A nanobody against a START domain protein

The starting design was a nanobody modelled against a coenzyme Q-binding COQ10 START domain-containing protein from a Vulcanimicrobiota bacterium. All structures and binding changes were predicted computationally, without confirmation by measurement.

Target sequence: MTEIEIRRQVACPYTRAKELLRDRLQPLADAGASLPQRLSLTFHDRELGKEVEMQFAVARDPMHFDEPWAISWQPEVGGLYPSFHGSLSIRASDTYESARLELHGSYEPPLGAIGKAFDNVLGKHIAEATGARFLDEIASTIEARHLAEEAVKSAGR

Starting nanobody: QVQLVESGGGLVQAGGSLRLSCAASESISSFKVMGWFRQAPGPEREFVATIDLTRDDPYYRNSVKGRFTISRDNAKNTVYLQMNNMKPEDTAVYYCAANTGEDPVRPEKFDYWGQGTQVTVSS

In silico complex, binder last:
């Protein structure tokens, strides 16, 4: 069992960032849908393979006070990508003027690794890079929406 | 005025396959999202699969992921739903829908709808 934790700062005030995160994920969770992401990863300055599309399952656990989102993904059989399950949280900075996404969970070797040793160093890198790309897409979406909203406020005087 | 026309519905045995087509009366590049919803007896249309036509990103209901595949053919202004390994719970009227906005899953956000095609999966 191998655990990872990945963090991404969000240039958006915490209260608004939390709302925007919910706006992005709640419809997917309610519909029982997955969030698609396109991934192209590198290791030691080399591409690890062709760009692939991953489907990130999103679910809500309403019993948690932080309302963490359950996140999981499964690779195609025989691919390089480990499977993952864990939780996504959003935290405030000390001043509440920015936020931080935190993805914490565990990964497992691809199911198609029939009796072959899974390279733990490469596997950990792939899992971390996959999680980082997921967080970056979410954070960038929140940041872009926030900047657009601030631009409208400035223009509307 | 945009029209969406579904075809390919019908009766299939459990484990079987069907392919739905949705032809649009104008270029599908006019939309941001296009795809399929379904309605069994009851008030709500349920998300099945949509595709973001700008990013070419498919969205799937978790219960159909791995069994259903959404695709498009821009030259024919058509979106397809390949339904494999069908189950009795897939029985519904399937509707094609299109959205000029970015929401891929909420039916109330979709502006254009087809007439629906019946899909029945027998046990």
């Amino acid at each position: 069992m191998t655990e990872i934790e990945i963090r991404r700062q969000v240039a958006c005030p915490y209260t608004r960032a939390k709302e925007l995160l919910r706006d992005r994920l709640q419809p997917l969770a309610d519909a029982g849908a997955s969030l698609p992401q396109r991934l192209s990863l590198t290791f030691h300055d080399r591409e690890l393979g062709k760009e692939v599309e991953m489907q990130f399952a999103v679910a809500r656990d309403p019993m948690h006070f932080d309302e963490p989102w359950a996140i999981s993904w499964q690779p195609e059989v025989g691919g390089l990508y480990p499977s993952f399950h864990g939780s996504l949280s959003i935290r405030a900075s000390d001043t509440y003027e920015s936020a931080r996404l935190e993805l914490h969970g565990s990964y497992e070797p691809p199911l198609g690794a029939i009796g072959k040793a899974f390279d733990n160093v490469l596997g950990k890198h792939i899992a971390e890079a996959t999680g980082a790309r997921f967080l970056d897409e979410i954070a960038s979406t929140i940041e872009a929406r926030h900047l657009a909203e601030e631009a409208v406020k400035s223009a509307g005087r | 005025q945009v029209q969406l026309v579904e075809s390919g519905g019908g009766l299939v045995q459990a484990g079987g396959s069907l392919r739905l087509s949705c032809a649009a009366s104008e270029s599908i590049s006019s939309f941001k999202v296009m795809g399929w919803f379904r309605q069994a007896p009851g008030p709500e249309r349920e998300f099945v699969a949509t595709i973001d036509l700008t990013r070419d990103d498919p969205y799937y209901r978790n219960s159909v992921k791995g069994r259903f595949t959404i695709s498009r053919d821009n030259a024919k202004n058509t979106v397809y739903l390949q339904m494999n390994n069908m189950k009795p719970e897939d029985t519904a009227v399937y509707y094609c829908a299109a959205n000029t906005g970015e929401d891929p899953v909420r039916p109330e956000k979709f502006d254009y709808w087809g007439q629906g095609t019946q899909v029945t999966v027998s046990s």

Residues are numbered sequentially, without an antibody scheme. The nanobody's CDR2 lay along the target's strands. Its Arg55 and Asp56 made main-chain hydrogen bonds to target Arg38, Asp56 and Asp57 formed salt bridges with that arginine, and Arg55 paired with target Glu137. Pro58 met the target's Glu53 and Gln55, while Tyr59 rested on its Leu28 and Pro36.

Framework residues Phe47, Tyr60, Arg61, Asn62 and Lys65 engaged the target from Ala31 to Ser34. From CDR3, Val105 covered the target's helical Pro27, Leu28 and Ala31, and Arg106 leaned on Pro27. Edits were made only to the nanobody, each design being compared with the best so far, the parent sequence.

The first design changed Asp57 to Thr and Tyr59 to Trp, and the predicted effect was strongly negative. No reliable placement emerged. Threonine could not preserve the salt bridge to target Arg38, and tryptophan may have been too bulky over target Leu28 and Pro36.

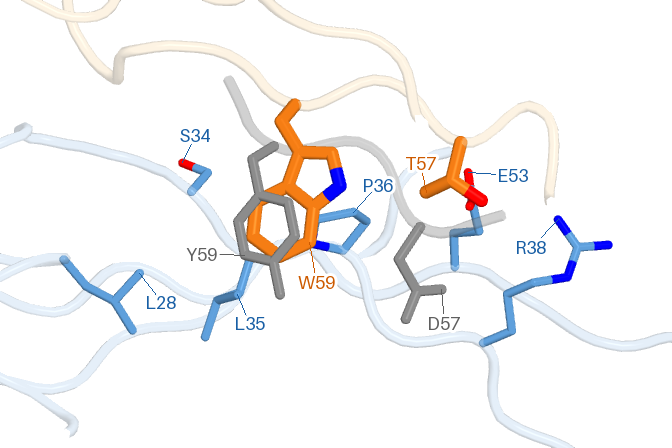
Tyr59 to Trp and Asp57 to Thr near target Leu28, Pro36 and Arg38, with old side chains gray, new ones orange and target residues blue. Throughout, dashed lines are the polar contacts of just the one model drawn; only those that persist from model to model count as bonds in the text.

Changing Asp56 to Asn and Pro58 to Arg was predicted to be beneficial. Asn56 lost the salt bridge to target Arg38 but kept the main-chain hydrogen bond. Position 58 now bonded through its backbone to target Glu53 as well as Gln55, plausibly because arginine has the amide hydrogen that proline lacks. Both edits entered the parent sequence, in which Arg55 only grazed target Arg38.

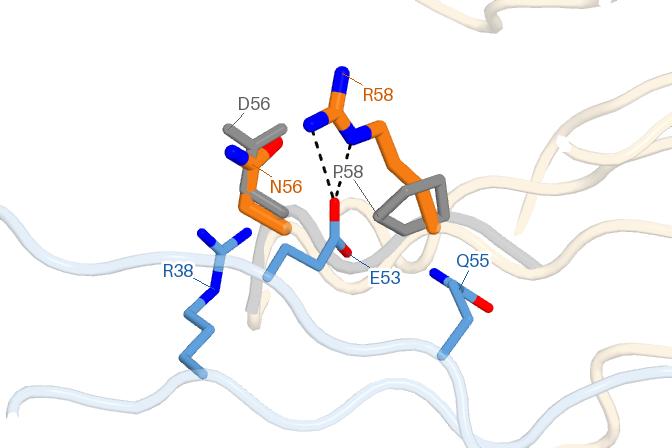
Pro58 to Arg and Asp56 to Asn beside target Arg38, Glu53 and Gln55.

A design with Arg58 to Ser and Tyr59 to Phe was expected to be a weaker binder. Ser58 retained the backbone bonds to target Glu53 and Gln55, and Phe59 still covered target Leu28 and Pro36. These contacts did not explain the decline, although the lost positive charge or hydroxyl might have mattered.

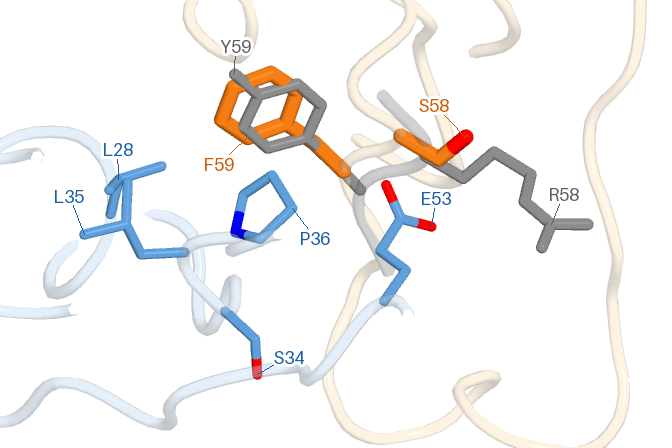
Tyr59 to Phe and Arg58 to Ser near target Leu28, Pro36 and Glu53.

Together, Arg58 to Gly, Tyr59 to Phe and Arg106 to Leu were predicted to diminish binding sharply. The nanobody's position became uncertain. Phe59 had kept its packing in the preceding design, so the further loss may have come from a glycine loosening CDR2 or from the change beside target Pro27.

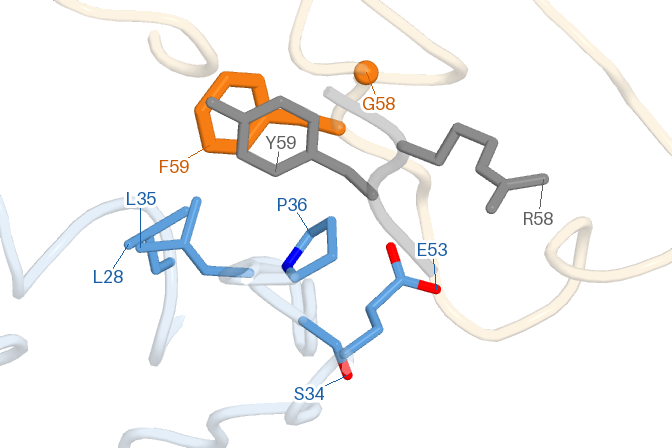
Tyr59 to Phe and Arg58 to Gly near target Leu28, Pro36 and Glu53.

Arg55 to Ile with Arg58 to Lys was predicted to be deleterious. Ile55 gained a backbone bond to target Arg38, whereas Lys58 kept the bond to target Gln55 and lost the one to Glu53. Preserving the charge at 58 thus did not preserve its contacts in this combination.

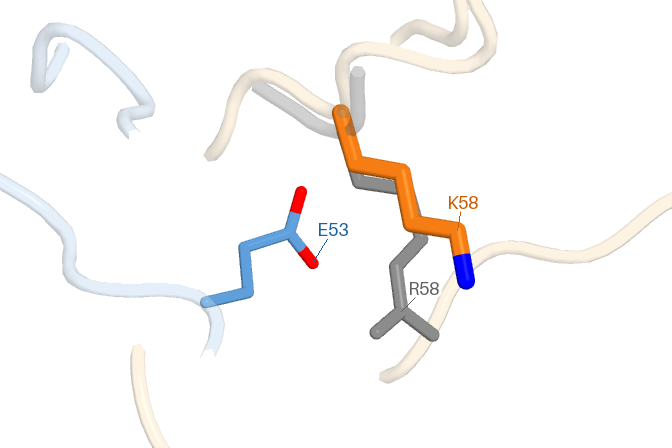
Arg58 to Lys beside target Glu53.

For Arg55 to Ser, Arg58 to Asn and Arg106 to Tyr, the predicted effect was strongly negative. The model offered no dependable arrangement of the chains. The edits removed positive charge from both loops, including the arginine beside target Glu53, and their separate effects could not be distinguished.

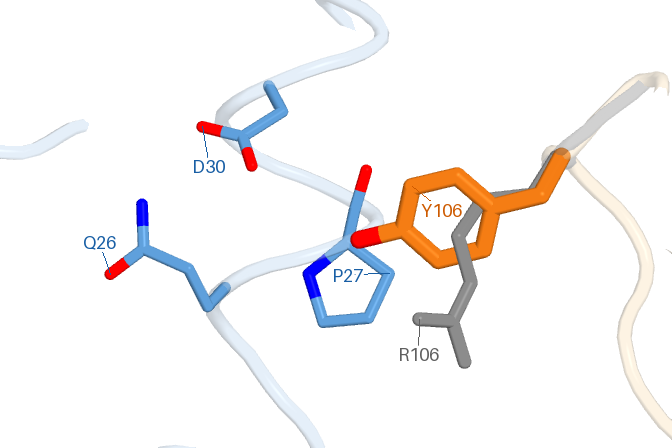
Arg106 to Tyr, laid onto the parent's pose, near target Gln26, Pro27 and Asp30.

In CDR3, Val105 to Met and Arg106 to His were predicted to destabilize the complex greatly. Although CDR2 was untouched, no convincing binding mode remained. Compact valine had fitted against target Pro27, Leu28 and Ala31, where a longer methionine may have lacked room, though histidine could also have contributed.

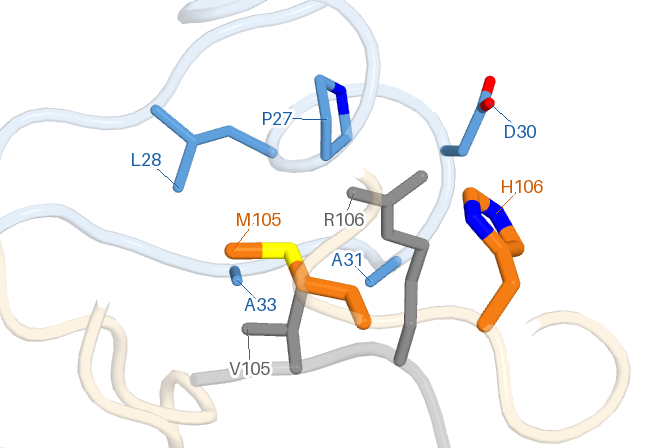
Val105 to Met and Arg106 to His by target Pro27, Leu28 and Ala31.

The conservative pair Asn56 to Gln and Arg106 to Lys was predicted to diminish binding. Gln56 still made the backbone bond to target Arg38, and Lys106 still lay against target Pro27, so the contacts gave no clear reason.

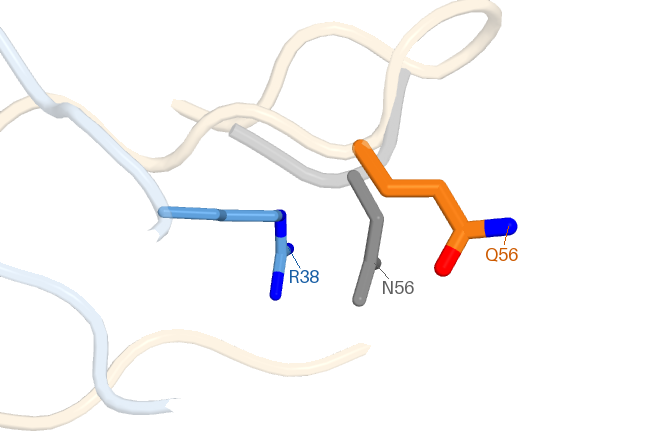
Asn56 to Gln beside target Arg38.

Combining Arg58 to His, Tyr59 to Ile and Val105 to Leu gave a design expected to be a much weaker binder. It could not be placed with confidence. The parent's Tyr59 and Val105 both touched target Leu28, and exchanging a flat ring for a branched chain while enlarging the valine may have spoiled that shared packing.

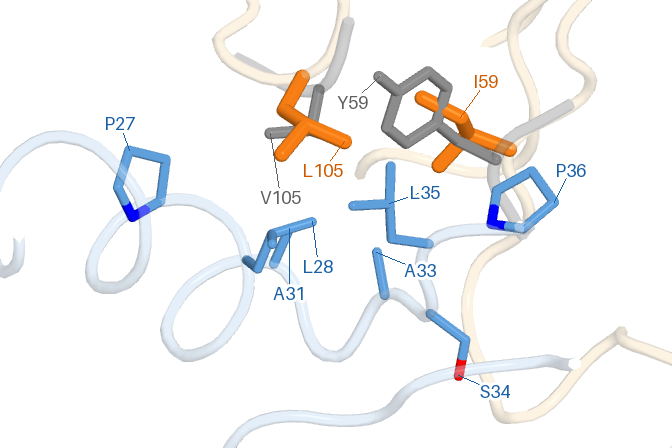
Val105 to Leu and Tyr59 to Ile around target Pro27, Leu28, Ala31 and Pro36.

Arg55 to Tyr, Asp57 to Leu and Arg106 to Ser were together predicted to boost binding. Tyr55 made a backbone bond to target Arg38. Leu57 gave up the salt bridge but spread its packing from target Pro36 to Gln37, Arg38 and Glu53, whose carbon atoms can offer a nonpolar surface despite their polar tips. Ser106 hardly reached target Pro27, and the unchanged Arg58 now formed a salt bridge with target Glu53. Broader packing was a plausible source of the gain, though no edit was isolated. All three were carried into the parent sequence.

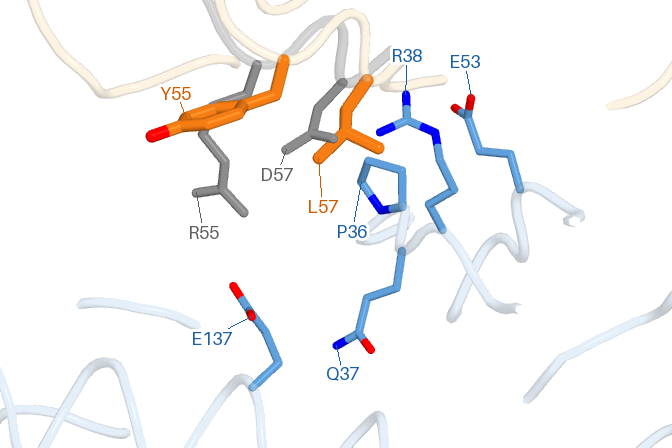
Asp57 to Leu and Arg55 to Tyr near target Pro36, Gln37, Arg38 and Glu53.

The edits Tyr55 to Leu, Leu57 to Ala and Ser106 to Lys were predicted to be strongly deleterious. Leu55 had no lasting contact, and Ala57 only brushed target Pro36 and Glu53. Lys106 restored packing on target Pro27, but Val105 lost touch with target Leu28. Contact regained on the helix apparently could not offset these losses.

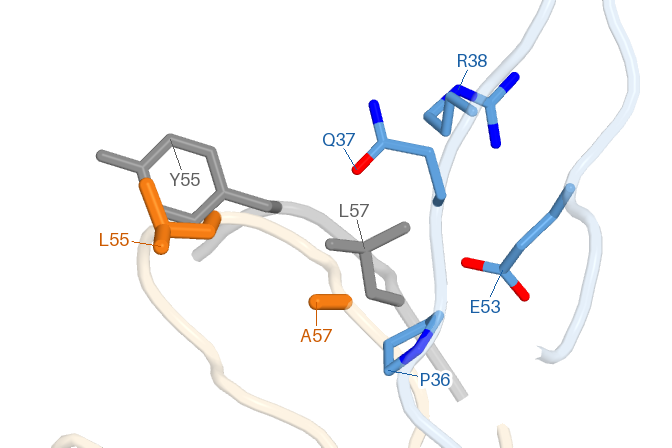
Leu57 to Ala and Tyr55 to Leu near target Pro36, Arg38 and Glu53.

With Asn56 to Trp, Arg58 to Lys and Tyr59 to Trp, the predicted effect was strongly negative. The docking was unresolved. Bulky indole rings may have crowded CDR2 against the target's strands, and lysine may not have reproduced arginine's hold on target Glu53.

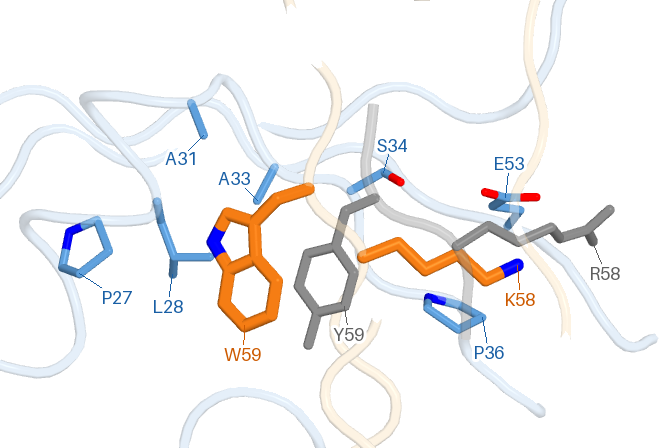
Arg58 to Lys and Tyr59 to Trp near target Leu28, Pro36 and Glu53.

Leu57 to Lys, Arg58 to Asp and the CDR3 edit Asp103 to Val were predicted to destabilize the complex severely. No trustworthy pose was found. On the parent's geometry, lysine would approach target Arg38 and aspartate would face target Glu53, so repulsion between like charges was a plausible cause. Asp103 had only skimmed target Pro27.

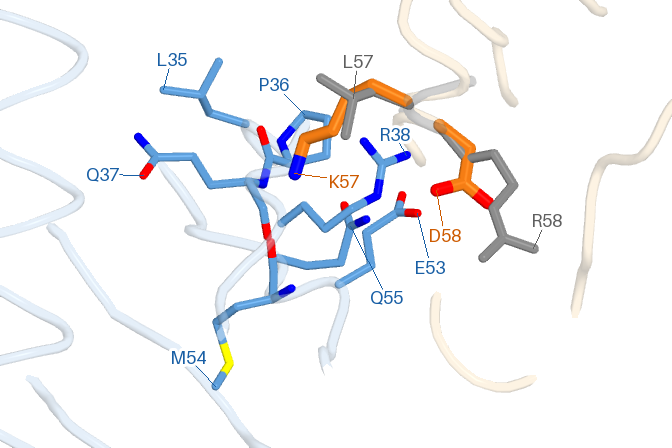
Leu57 to Lys and Arg58 to Asp, laid onto the parent's pose, near target Pro36, Arg38 and Glu53.

A design carrying Asn56 to Gly, Leu57 to Asp and Arg58 to Pro was expected to be a far weaker binder. Its orientation on the target was uncertain. Asp57 and Pro58 had both been accommodated at the start, but restoring them presumably sacrificed leucine's packing and arginine's bonds to target Glu53, while glycine may have added flexibility.

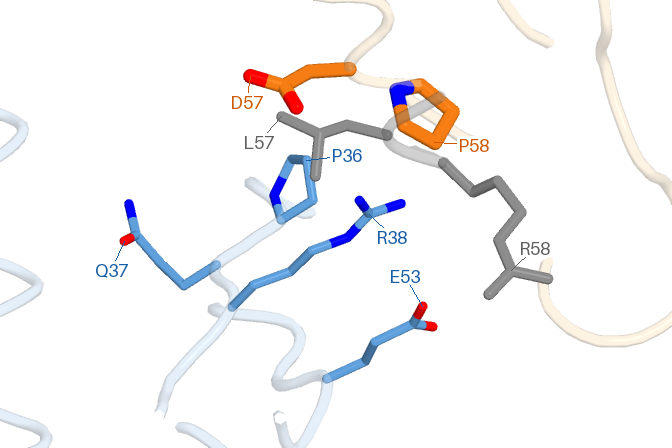
Leu57 to Asp and Arg58 to Pro beside target Pro36, Arg38 and Glu53.

Leu57 to Ser with Arg58 to Pro was predicted to diminish binding greatly. Again the model settled on no clear placement. Serine offered little nonpolar surface to the target's strands, and proline had neither an amide hydrogen nor a charge for target Glu53.

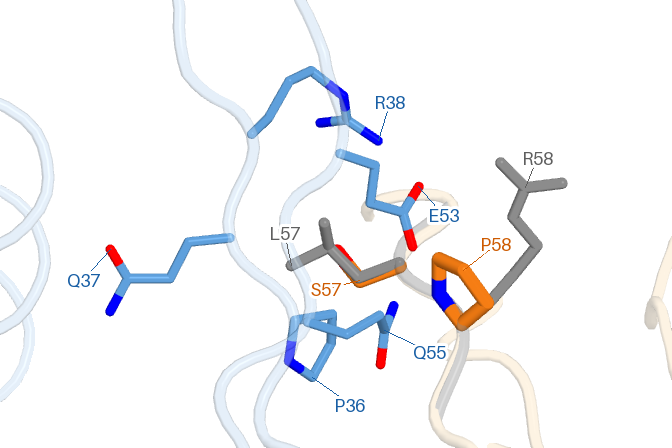
Arg58 to Pro and Leu57 to Ser, laid onto the parent's pose, near target Pro36, Arg38, Glu53 and Gln55.

Leu57 to Ser with Arg58 to Thr was predicted to be strongly deleterious. Ser57 made no persistent contact, and Thr58 only grazed target Pro36. The backbone bonds from Tyr55 and Asn56 to target Arg38 disappeared, as did that from Tyr60 to target Ser34. This suggested that the side chains at 57 and 58 helped hold the neighbouring main chain in place.

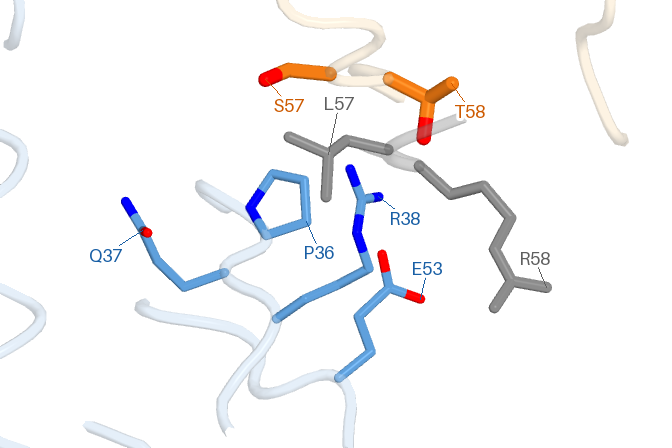
Arg58 to Thr and Leu57 to Ser near target Pro36, Gln37, Arg38 and Glu53.

The best design overall carried Tyr55, Asn56, Leu57, Arg58 and Ser106. It was expected to be a much stronger binder than the starting nanobody, although its modelled interface was only moderately confident.

Final nanobody: QVQLVESGGGLVQAGGSLRLSCAASESISSFKVMGWFRQAPGPEREFVATIDLTYNLRYYRNSVKGRFTISRDNAKNTVYLQMNNMKPEDTAVYYCAANTGEDPVSPEKFDYWGQGTQVTVSS

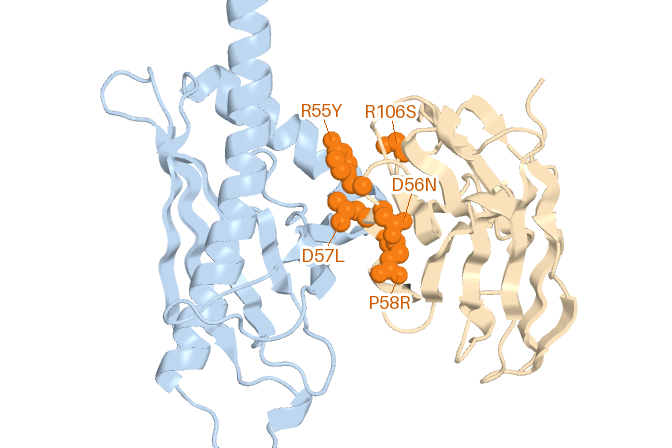
The final complex, with the target pale blue, the nanobody pale orange and side chains that differ from the start shown as orange spheres.

For this target, the predictions favored a CDR2 held against the strands by main-chain hydrogen bonds and close packing. The preferred combination had tyrosine at 55 and a small neutral amide at 56 beside target Arg38, leucine at 57 across Pro36 to Arg38, and arginine at 58 facing Glu53. Salt bridges to target Arg38 appeared dispensable. Nanobody Tyr59 and compact Val105 covered the nonpolar patch around target Leu28, while position 106 could be as small as serine. The framework contacts from Phe47, Tyr60, Arg61, Asn62 and Lys65 persisted in the final design, but those residues were never varied.

The predictions argued against small or charged replacements for Leu57, any tested replacement for Arg58 or Tyr59, and longer side chains at 105. Because every design combined edits, these preferences were better supported as a set than at any single position.